# Side-chain replacements in a minibinder against haloacid dehalogenase

The target was a haloacid dehalogenase from Chloroflexales.

Target sequence: MAISSYTAVLFDLDGTLTDPYTGISRTFLHTLSTLGQPLPDEATLRAWIGPPLHHTFRDHLNDEALAAEAVRVYRERYARLGMYENQVYPGIPELLTRLRSAGVTLYVATSKLIGPAQGILDHFALSPFFQGVVGATPDERLSTKSEVIAAVLTMLNPAARSNCVLVGDTTYDIEGARACNIPCIAVSYGYGTLSDLQAAQPLAIAHSVEELGSFLFDTPPTL

Starting binder sequence: MDPTEFIYSYFSDKTTKKQIEIVEALIEMLEDQIANGDEGKAAVSRINLKDLQEILAYLERKLEQ

A model of the two together, with the target as the first chain:
Amino acid sequence: MAISSYTAVLFDLDGTLTDPYTGISRTFLHTLSTLGQPLPDEATLRAWIGPPLHHTFRDHLNDEALAAEAVRVYRERYARLGMYENQVYPGIPELLTRLRSAGVTLYVATSKLIGPAQGILDHFALSPFFQGVVGATPDERLSTKSEVIAAVLTMLNPAARSNCVLVGDTTYDIEGARACNIPCIAVSYGYGTLSDLQAAQPLAIAHSVEELGSFLFDTPPTL
Amino acid sequence: MDPTEFIYSYFSDKTTKKQIEIVEALIEMLEDQIANGDEGKAAVSRINLKDLQEILAYLERKLEQ
Repeated sequence: MAISSYTAVLFDLDGTLTDPYTGISRTFLHTLSTLGQPLPDEATLRAWIGPPLHHTFRDHLNDEALAAEAVRVYRERYARLGMYENQVYPGIPELLTRLRSAGVTLYVATSKLIGPAQGILDHFALSPFFQGVVGATPDERLSTKSEVIAAVLTMLNPAARSNCVLVGDTTYDIEGARACNIPCIAVSYGYGTLSDLQAAQPLAIAHSVEELGSFLFDTPPTL
Repeated sequence: MDPTEFIYSYFSDKTTKKQIEIVEALIEMLEDQIANGDEGKAAVSRINLKDLQEILAYLERKLEQ
């Protein structure tokens, strides 16, 4: 049985375990169209995968009441359709199986709303792999990446907290992990650009699920 | 978990009121997971829930000071 370098691994969901582009992009377009707002280009939609939903609408609309309505409209379509317009990255179930077989405890730490996040994990039969799942709350008591990472860390014993890693695909993951004093392995197959990931100085950048597996069972090379 | 360790490690930049809100949200999330999880997950979640309830009590006393 292979021995992992880590006692615990925290995973982001969107862009790391699952590719949510179709569902997220359609739901953003539906929301903005419903509110009579100009539709963004694809580059903008891709950049909106990762950050907390309410931050995105506040920043984009610069109108607190309109942003609140946008969140409501988005959540309705996302819960009904968008969360299922999704797919698991090839190799993820096999990687999670390897990690569990090696005695690694697994967690999800996502800025996605906890209800849809749990629903996506259930839909793809991924839920059994994870000891815990933390996501954003509808009332924003939990919303940022650092907040959800910290919440997972409170569930770990001290030894696991000192020997864990976050896996994510954007600078929000790298910065959130840094704020919590844990390392982050970034994946380049998700939604962060390679140049942004490199600039944020993660522990390592994995270019595939296979390379991610190599890093989780060995020390990653220096960037 | 020591409540001071919780605050210093992860939420030192938040007000006591915000820390309470975060802990209350986590308690609710774990209660849902206990209600819907298998027995192995439920047992671990009950341990984590007890720790969070102790942290909440600490924070509530701190807020009243």

Every structure and effect described here came from a computer model's assessment of the interface, not from measurement.

## E to R at position 28

Replacing E with R at position 28 gave a poorer predicted binder. The binder's E28 had formed a salt bridge with target R141. R28 paired with target D139 instead, and binder E24 picked up R141, but the new positive charge sat close to that same arginine. Repulsion probably outweighed the new pairings.

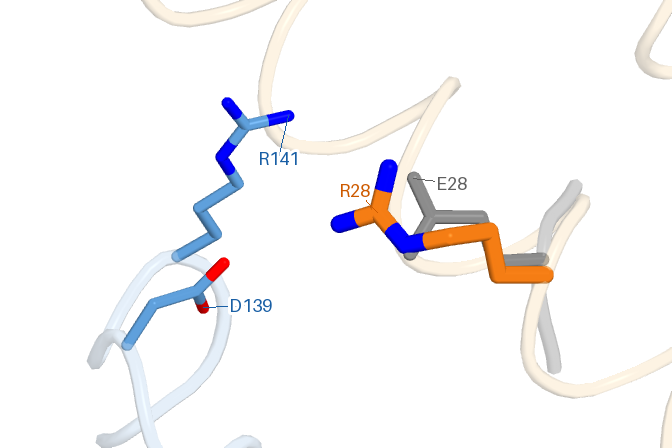
E to R at position 28, with the old side chain in gray, the new one in orange, and target D139 and R141 in blue. Only one of the repeated predictions is pictured each time, with dashes for its possible hydrogen bonds; the discussion ignores those that don't recur across predictions.

## Y to I at position 10, Q to W at 33, E to A at 64

Predicted binding was essentially unchanged by these three replacements. Binder I10 kept the tyrosine's contact with target A150 but traded L153 for C180. W33 gave up a hydrogen bond to the target's V133 backbone and lay against G132 and M155, while position 64 had no lasting contact either way. Gains and losses may have cancelled, and the starting design was retained.

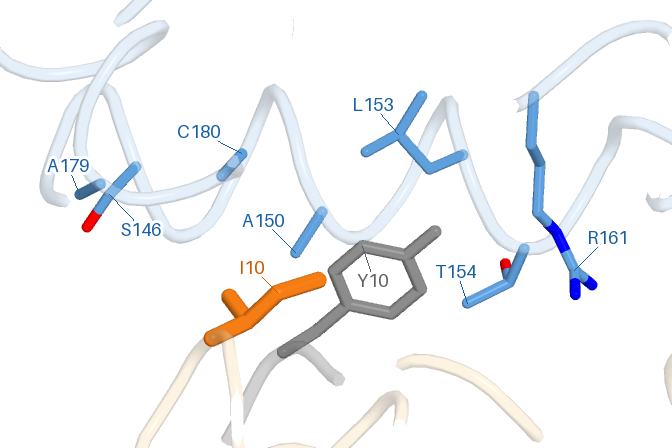
Y to I at position 10, with target residues including A150, L153 and C180.

## S to N at position 45

S to N at position 45 was expected to enhance affinity greatly. The serine had made no stable contact, whereas the longer asparagine hydrogen-bonded to target Q131. Binder K41 also gained a backbone hydrogen bond with Q131, suggesting that the amide helped seat the binder's third helix against this target loop. This became the best design so far.

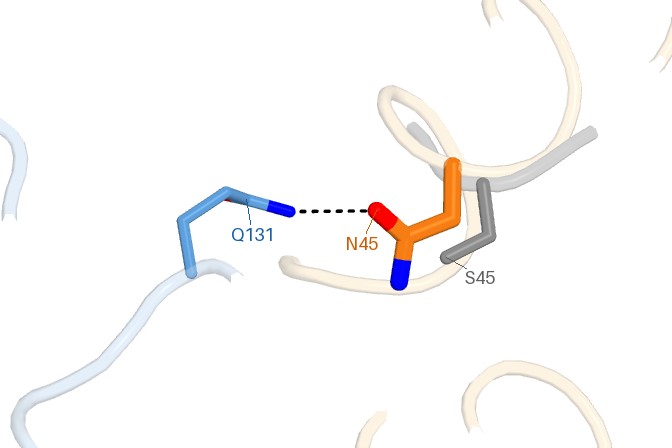
S to N at position 45, beside target Q131.

## Y to I at position 10

Made alone on the N45 design, Y to I at position 10 reduced predicted binding. Both side chains rested on target A150 and L153, so the contacts offered no clear explanation.

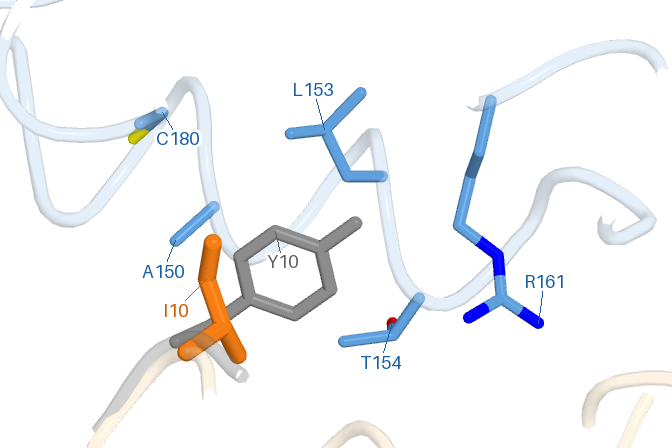
Y to I at position 10, with target A150, L153, T154, R161 and C180.

## N to F at position 45

The model rated the design with F at position 45 far less likely to bind. The ring lay against target Q131 and G132 but could not supply asparagine's hydrogen bond. Binder K41 also lost its backbone bond with Q131 and its contact with target P128. This site appeared to reward a polar partner over hydrophobic bulk.

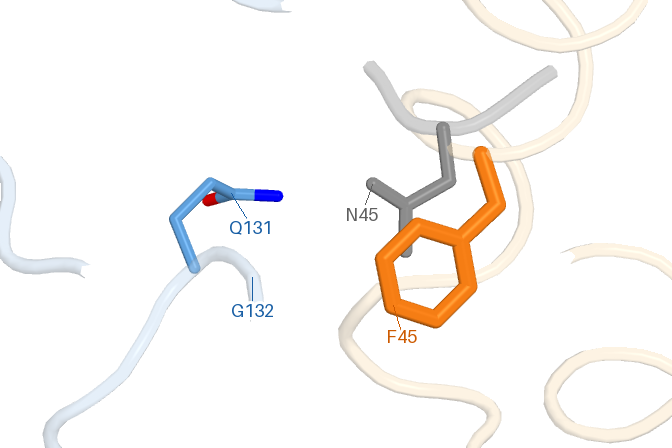
N to F at position 45, beside target Q131 and G132.

## K to L at position 14

K to L at position 14, in a binder loop, was predicted to be highly damaging. The lysine had leaned on target E147 and formed a salt bridge with it, while leucine found no steady partner. Binder N45 and N48 also lost their hydrogen bonds to the target, so the charge pair may have helped position the whole binder.

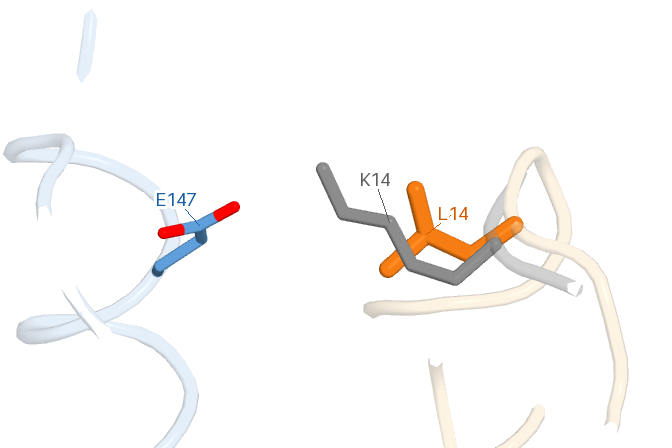
K to L at position 14, with target E147.

## E to Q at position 21, A to D at 25, N to L at 45

Together, these replacements made a much poorer predicted binder. Binder E21 and A25 had touched target R141, and N45 had bonded to target Q131. The model could not place the new design reliably, leaving its contacts unknown. Losing the N45 amide was a plausible cause, but its effect could not be separated from the others.

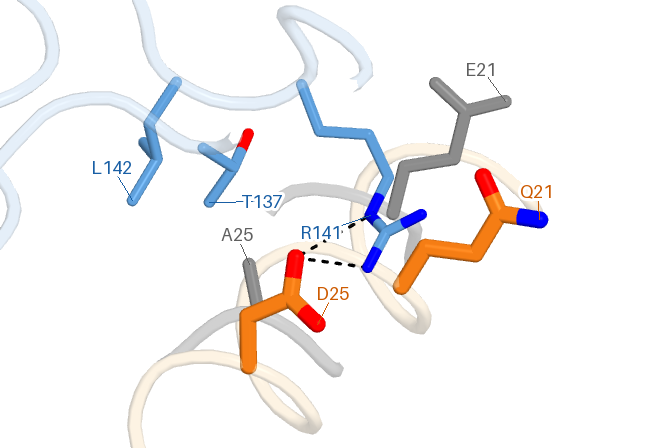
A to D at position 25 and E to Q at 21, with target T137, R141 and L142.

## L to H at position 52

Predicted binding improved with L to H at position 52. Leucine, on the binder's third helix, had not consistently reached the target. Histidine both rested against target T154 and hydrogen-bonded to it, a sensible match for a threonine, which offers a methyl and a hydroxyl. Although binder M29 lost contact with target L142, H52 joined N45 in the best design so far.

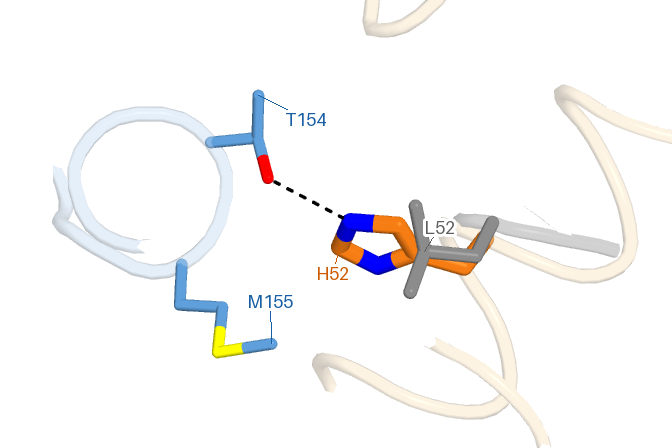
L to H at position 52, beside target T154 and M155.

## E to L at position 28, M to E at 29, K to M at 41

This combination was expected to reduce affinity sharply, and no trustworthy bound arrangement emerged. Previously, binder E28 had paired with target R141, M29 had nestled against target I114 and V134, and K41 had bonded to the target backbone at S127 and F130. Removing either charged group, or putting a charge on that hydrophobic patch, could have contributed.

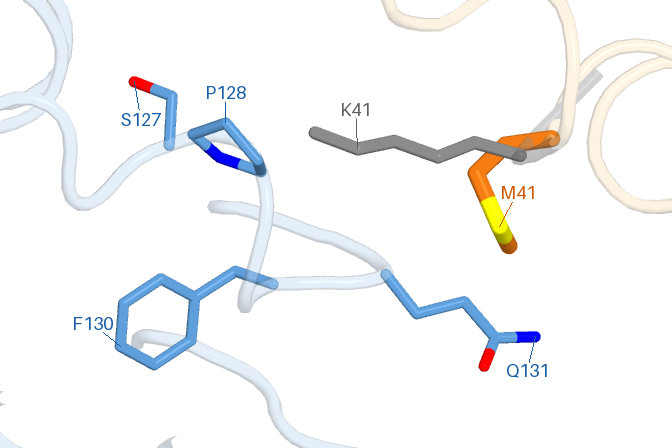
K to M at position 41, with target S127, P128, F130 and Q131.

## I to N at position 22

I to N at position 22 greatly reduced predicted binding. Asparagine kept isoleucine's contact with target L142 and added a hydrogen bond to the R141 backbone. However, binder K18, a turn away on the second helix, lost its bonds to the target backbone at E140 and R141. The new amide may have competed with a more useful interaction.

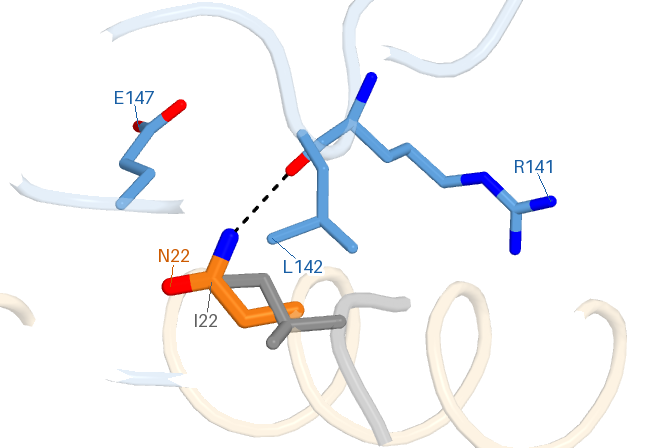
I to N at position 22, with target R141, L142 and E147.

## D to T at position 2, I to F at 7, Y to I at 10

These three replacements produced a better predicted binder, and all were carried forward in the best design so far. On the binder's first helix, F7 reached target T154, where I7 had made no regular contact. Position 2 still had no steady partner, and I10 touched target A150 and L153 as tyrosine had. The added aromatic packing was a possible explanation, though F7 was never tried alone.

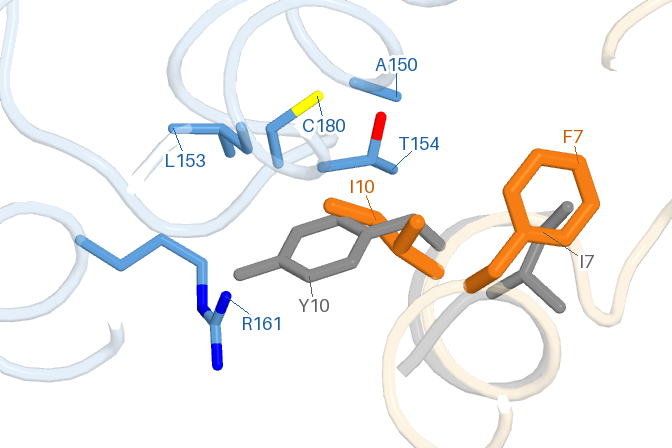
Y to I at position 10 and I to F at 7, with target residues including A150, L153 and T154.

## Q to F at position 33, K to Q at 41, Q to R at 53

This set was predicted to be tolerated, with no clear gain, and was not kept. Binder F33 exchanged a hydrogen bond to the target backbone for packing against G132, V133 and M155. Q41 still bonded to the target loop's backbone, at P128 and F130 instead of S127 and F130, and position 53 remained without a partner. The new contacts seemed to stand in for the old.

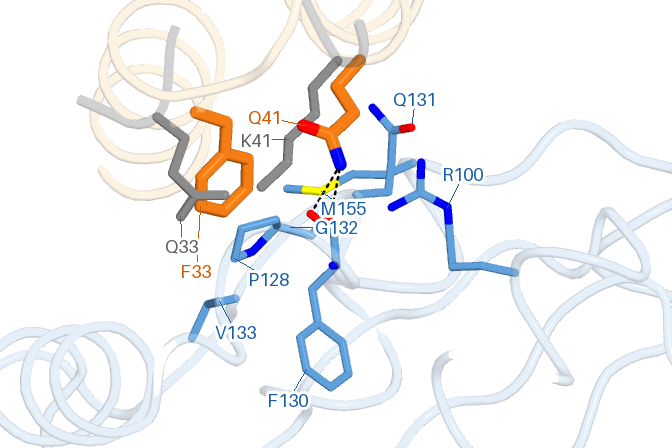
K to Q at position 41 and Q to F at 33, with target residues including P128, F130, V133 and M155.

## E to I at position 24, L to Y at 26, V to E at 44

By the model, this design was much less likely to bind. Binder L26 had fitted among target L142, A151 and M155. Tyrosine traded M155 for A150 and bonded to the backbone of E147 and A151, but binder I10, F11 and K14 each lost a packing contact, perhaps through crowding. E44 only grazed target Q131, where valine had packed, and position 24 stayed peripheral. No single replacement could be blamed.

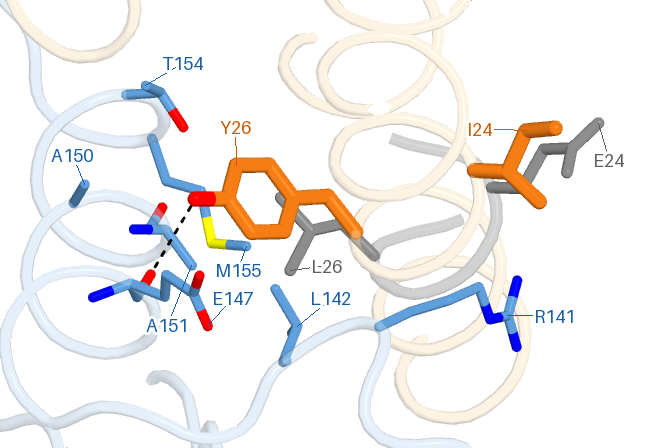
L to Y at position 26 and E to I at 24, with target residues including R141, L142, E147 and A151.

## A to V at position 25, Q to M at 33, V to T at 44

Expected affinity stayed about level, so these replacements were set aside. Binder V25 added target L142 to its R141 contact, M33 swapped the bond to target V133 for packing against G132 and M155, and T44 still met target Q131. Binder L26 lost contact with L142 and M155, possibly offsetting the additions.

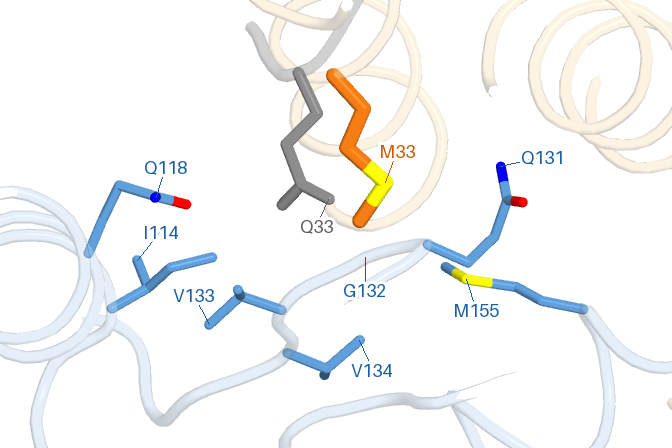
Q to M at position 33, with target residues including G132, V133 and M155.

## L to I at position 30

L to I at position 30 left predicted binding about the same. Both isomers lay against target M155, which apparently accepted either hydrophobic shape. Leucine stayed.

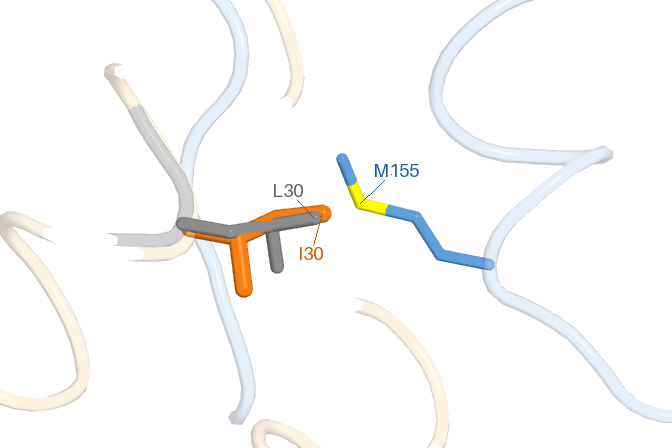
L to I at position 30, beside target M155.

## K to Q at position 41

On its own, K to Q at position 41 was predicted to be neutral. Glutamine preserved the hydrogen bonds with target S127, F130 and Q131, and binder N45 gained one to the Q131 backbone. Hydrogen bonding therefore seemed to matter more here than positive charge. The best design so far kept its lysine.

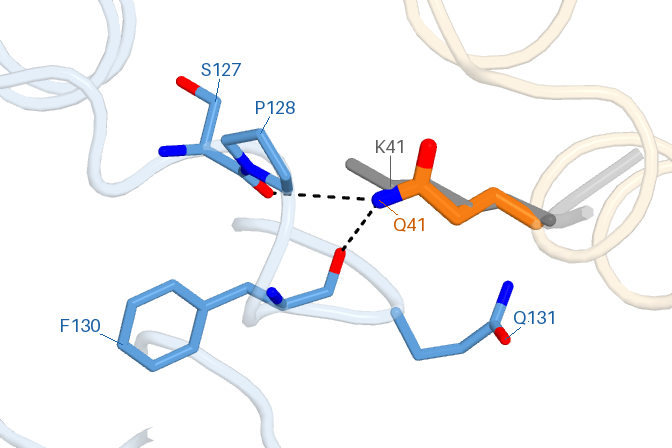
K to Q at position 41, with target S127, P128, F130 and Q131.

## I to D at position 10

I to D at position 10 was expected to reduce affinity. Aspartate formed a salt bridge with target R161 but gave up isoleucine's packing against A150 and L153. Binder F6 also lost target L153 and T154, and F7 lost T154. The charge pair probably could not repay this loss of packing along the first helix.

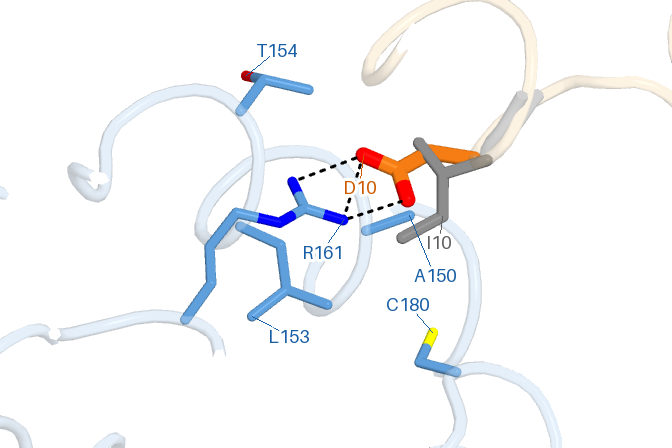
I to D at position 10, with target residues including A150, L153 and R161.

## The final design and what this target wants

The best design overall was a far better predicted binder than the start. It carried D to T at position 2, I to F at 7, Y to I at 10, S to N at 45 and L to H at 52.

Final binder sequence: MTPTEFFYSIFSDKTTKKQIEIVEALIEMLEDQIANGDEGKAAVNRINLKDHQEILAYLERKLEQ

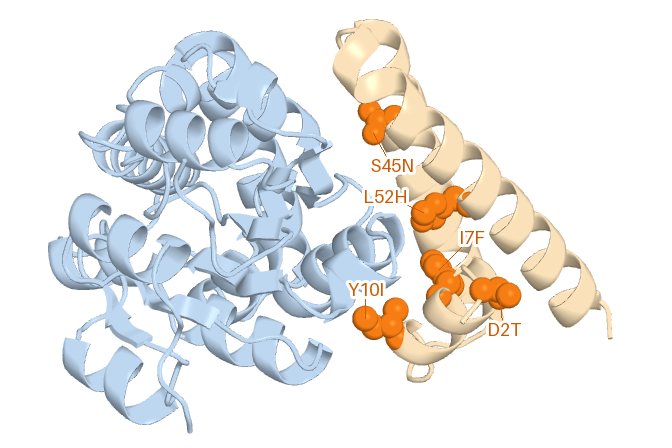
The final complex, with the target in pale blue, the binder in pale orange and side chains that differ from the start as orange spheres.

The predictions favored a hydrophobic binder face: F6, F7, I10 and F11 against the target helix around A150 to T154, and I22, L26, M29 and L30 across target L142, M155, I114 and V134. At binder position 10, tyrosine was preferred to isoleucine, and isoleucine to aspartate, in direct comparisons.

Around that face, the model favored well-matched polar groups on the binder: K14 for target E147, E28 for target R141, N45 for target Q131 and H52 for target T154. Binder K18, and either K or Q at position 41, supplied hydrogen bonds to the target's loop backbones. Position 30 accepted isoleucine, and position 33 accepted large hydrophobic residues, at least alongside other replacements.

The predictions argued against a positive charge at binder position 28, hydrophobic replacements at 14 or 45, N at 22, D at 10 and, less certainly, extra bulk at 26. A new hydrogen bond or salt bridge was no guarantee of better predicted binding when neighboring contacts were lost with it.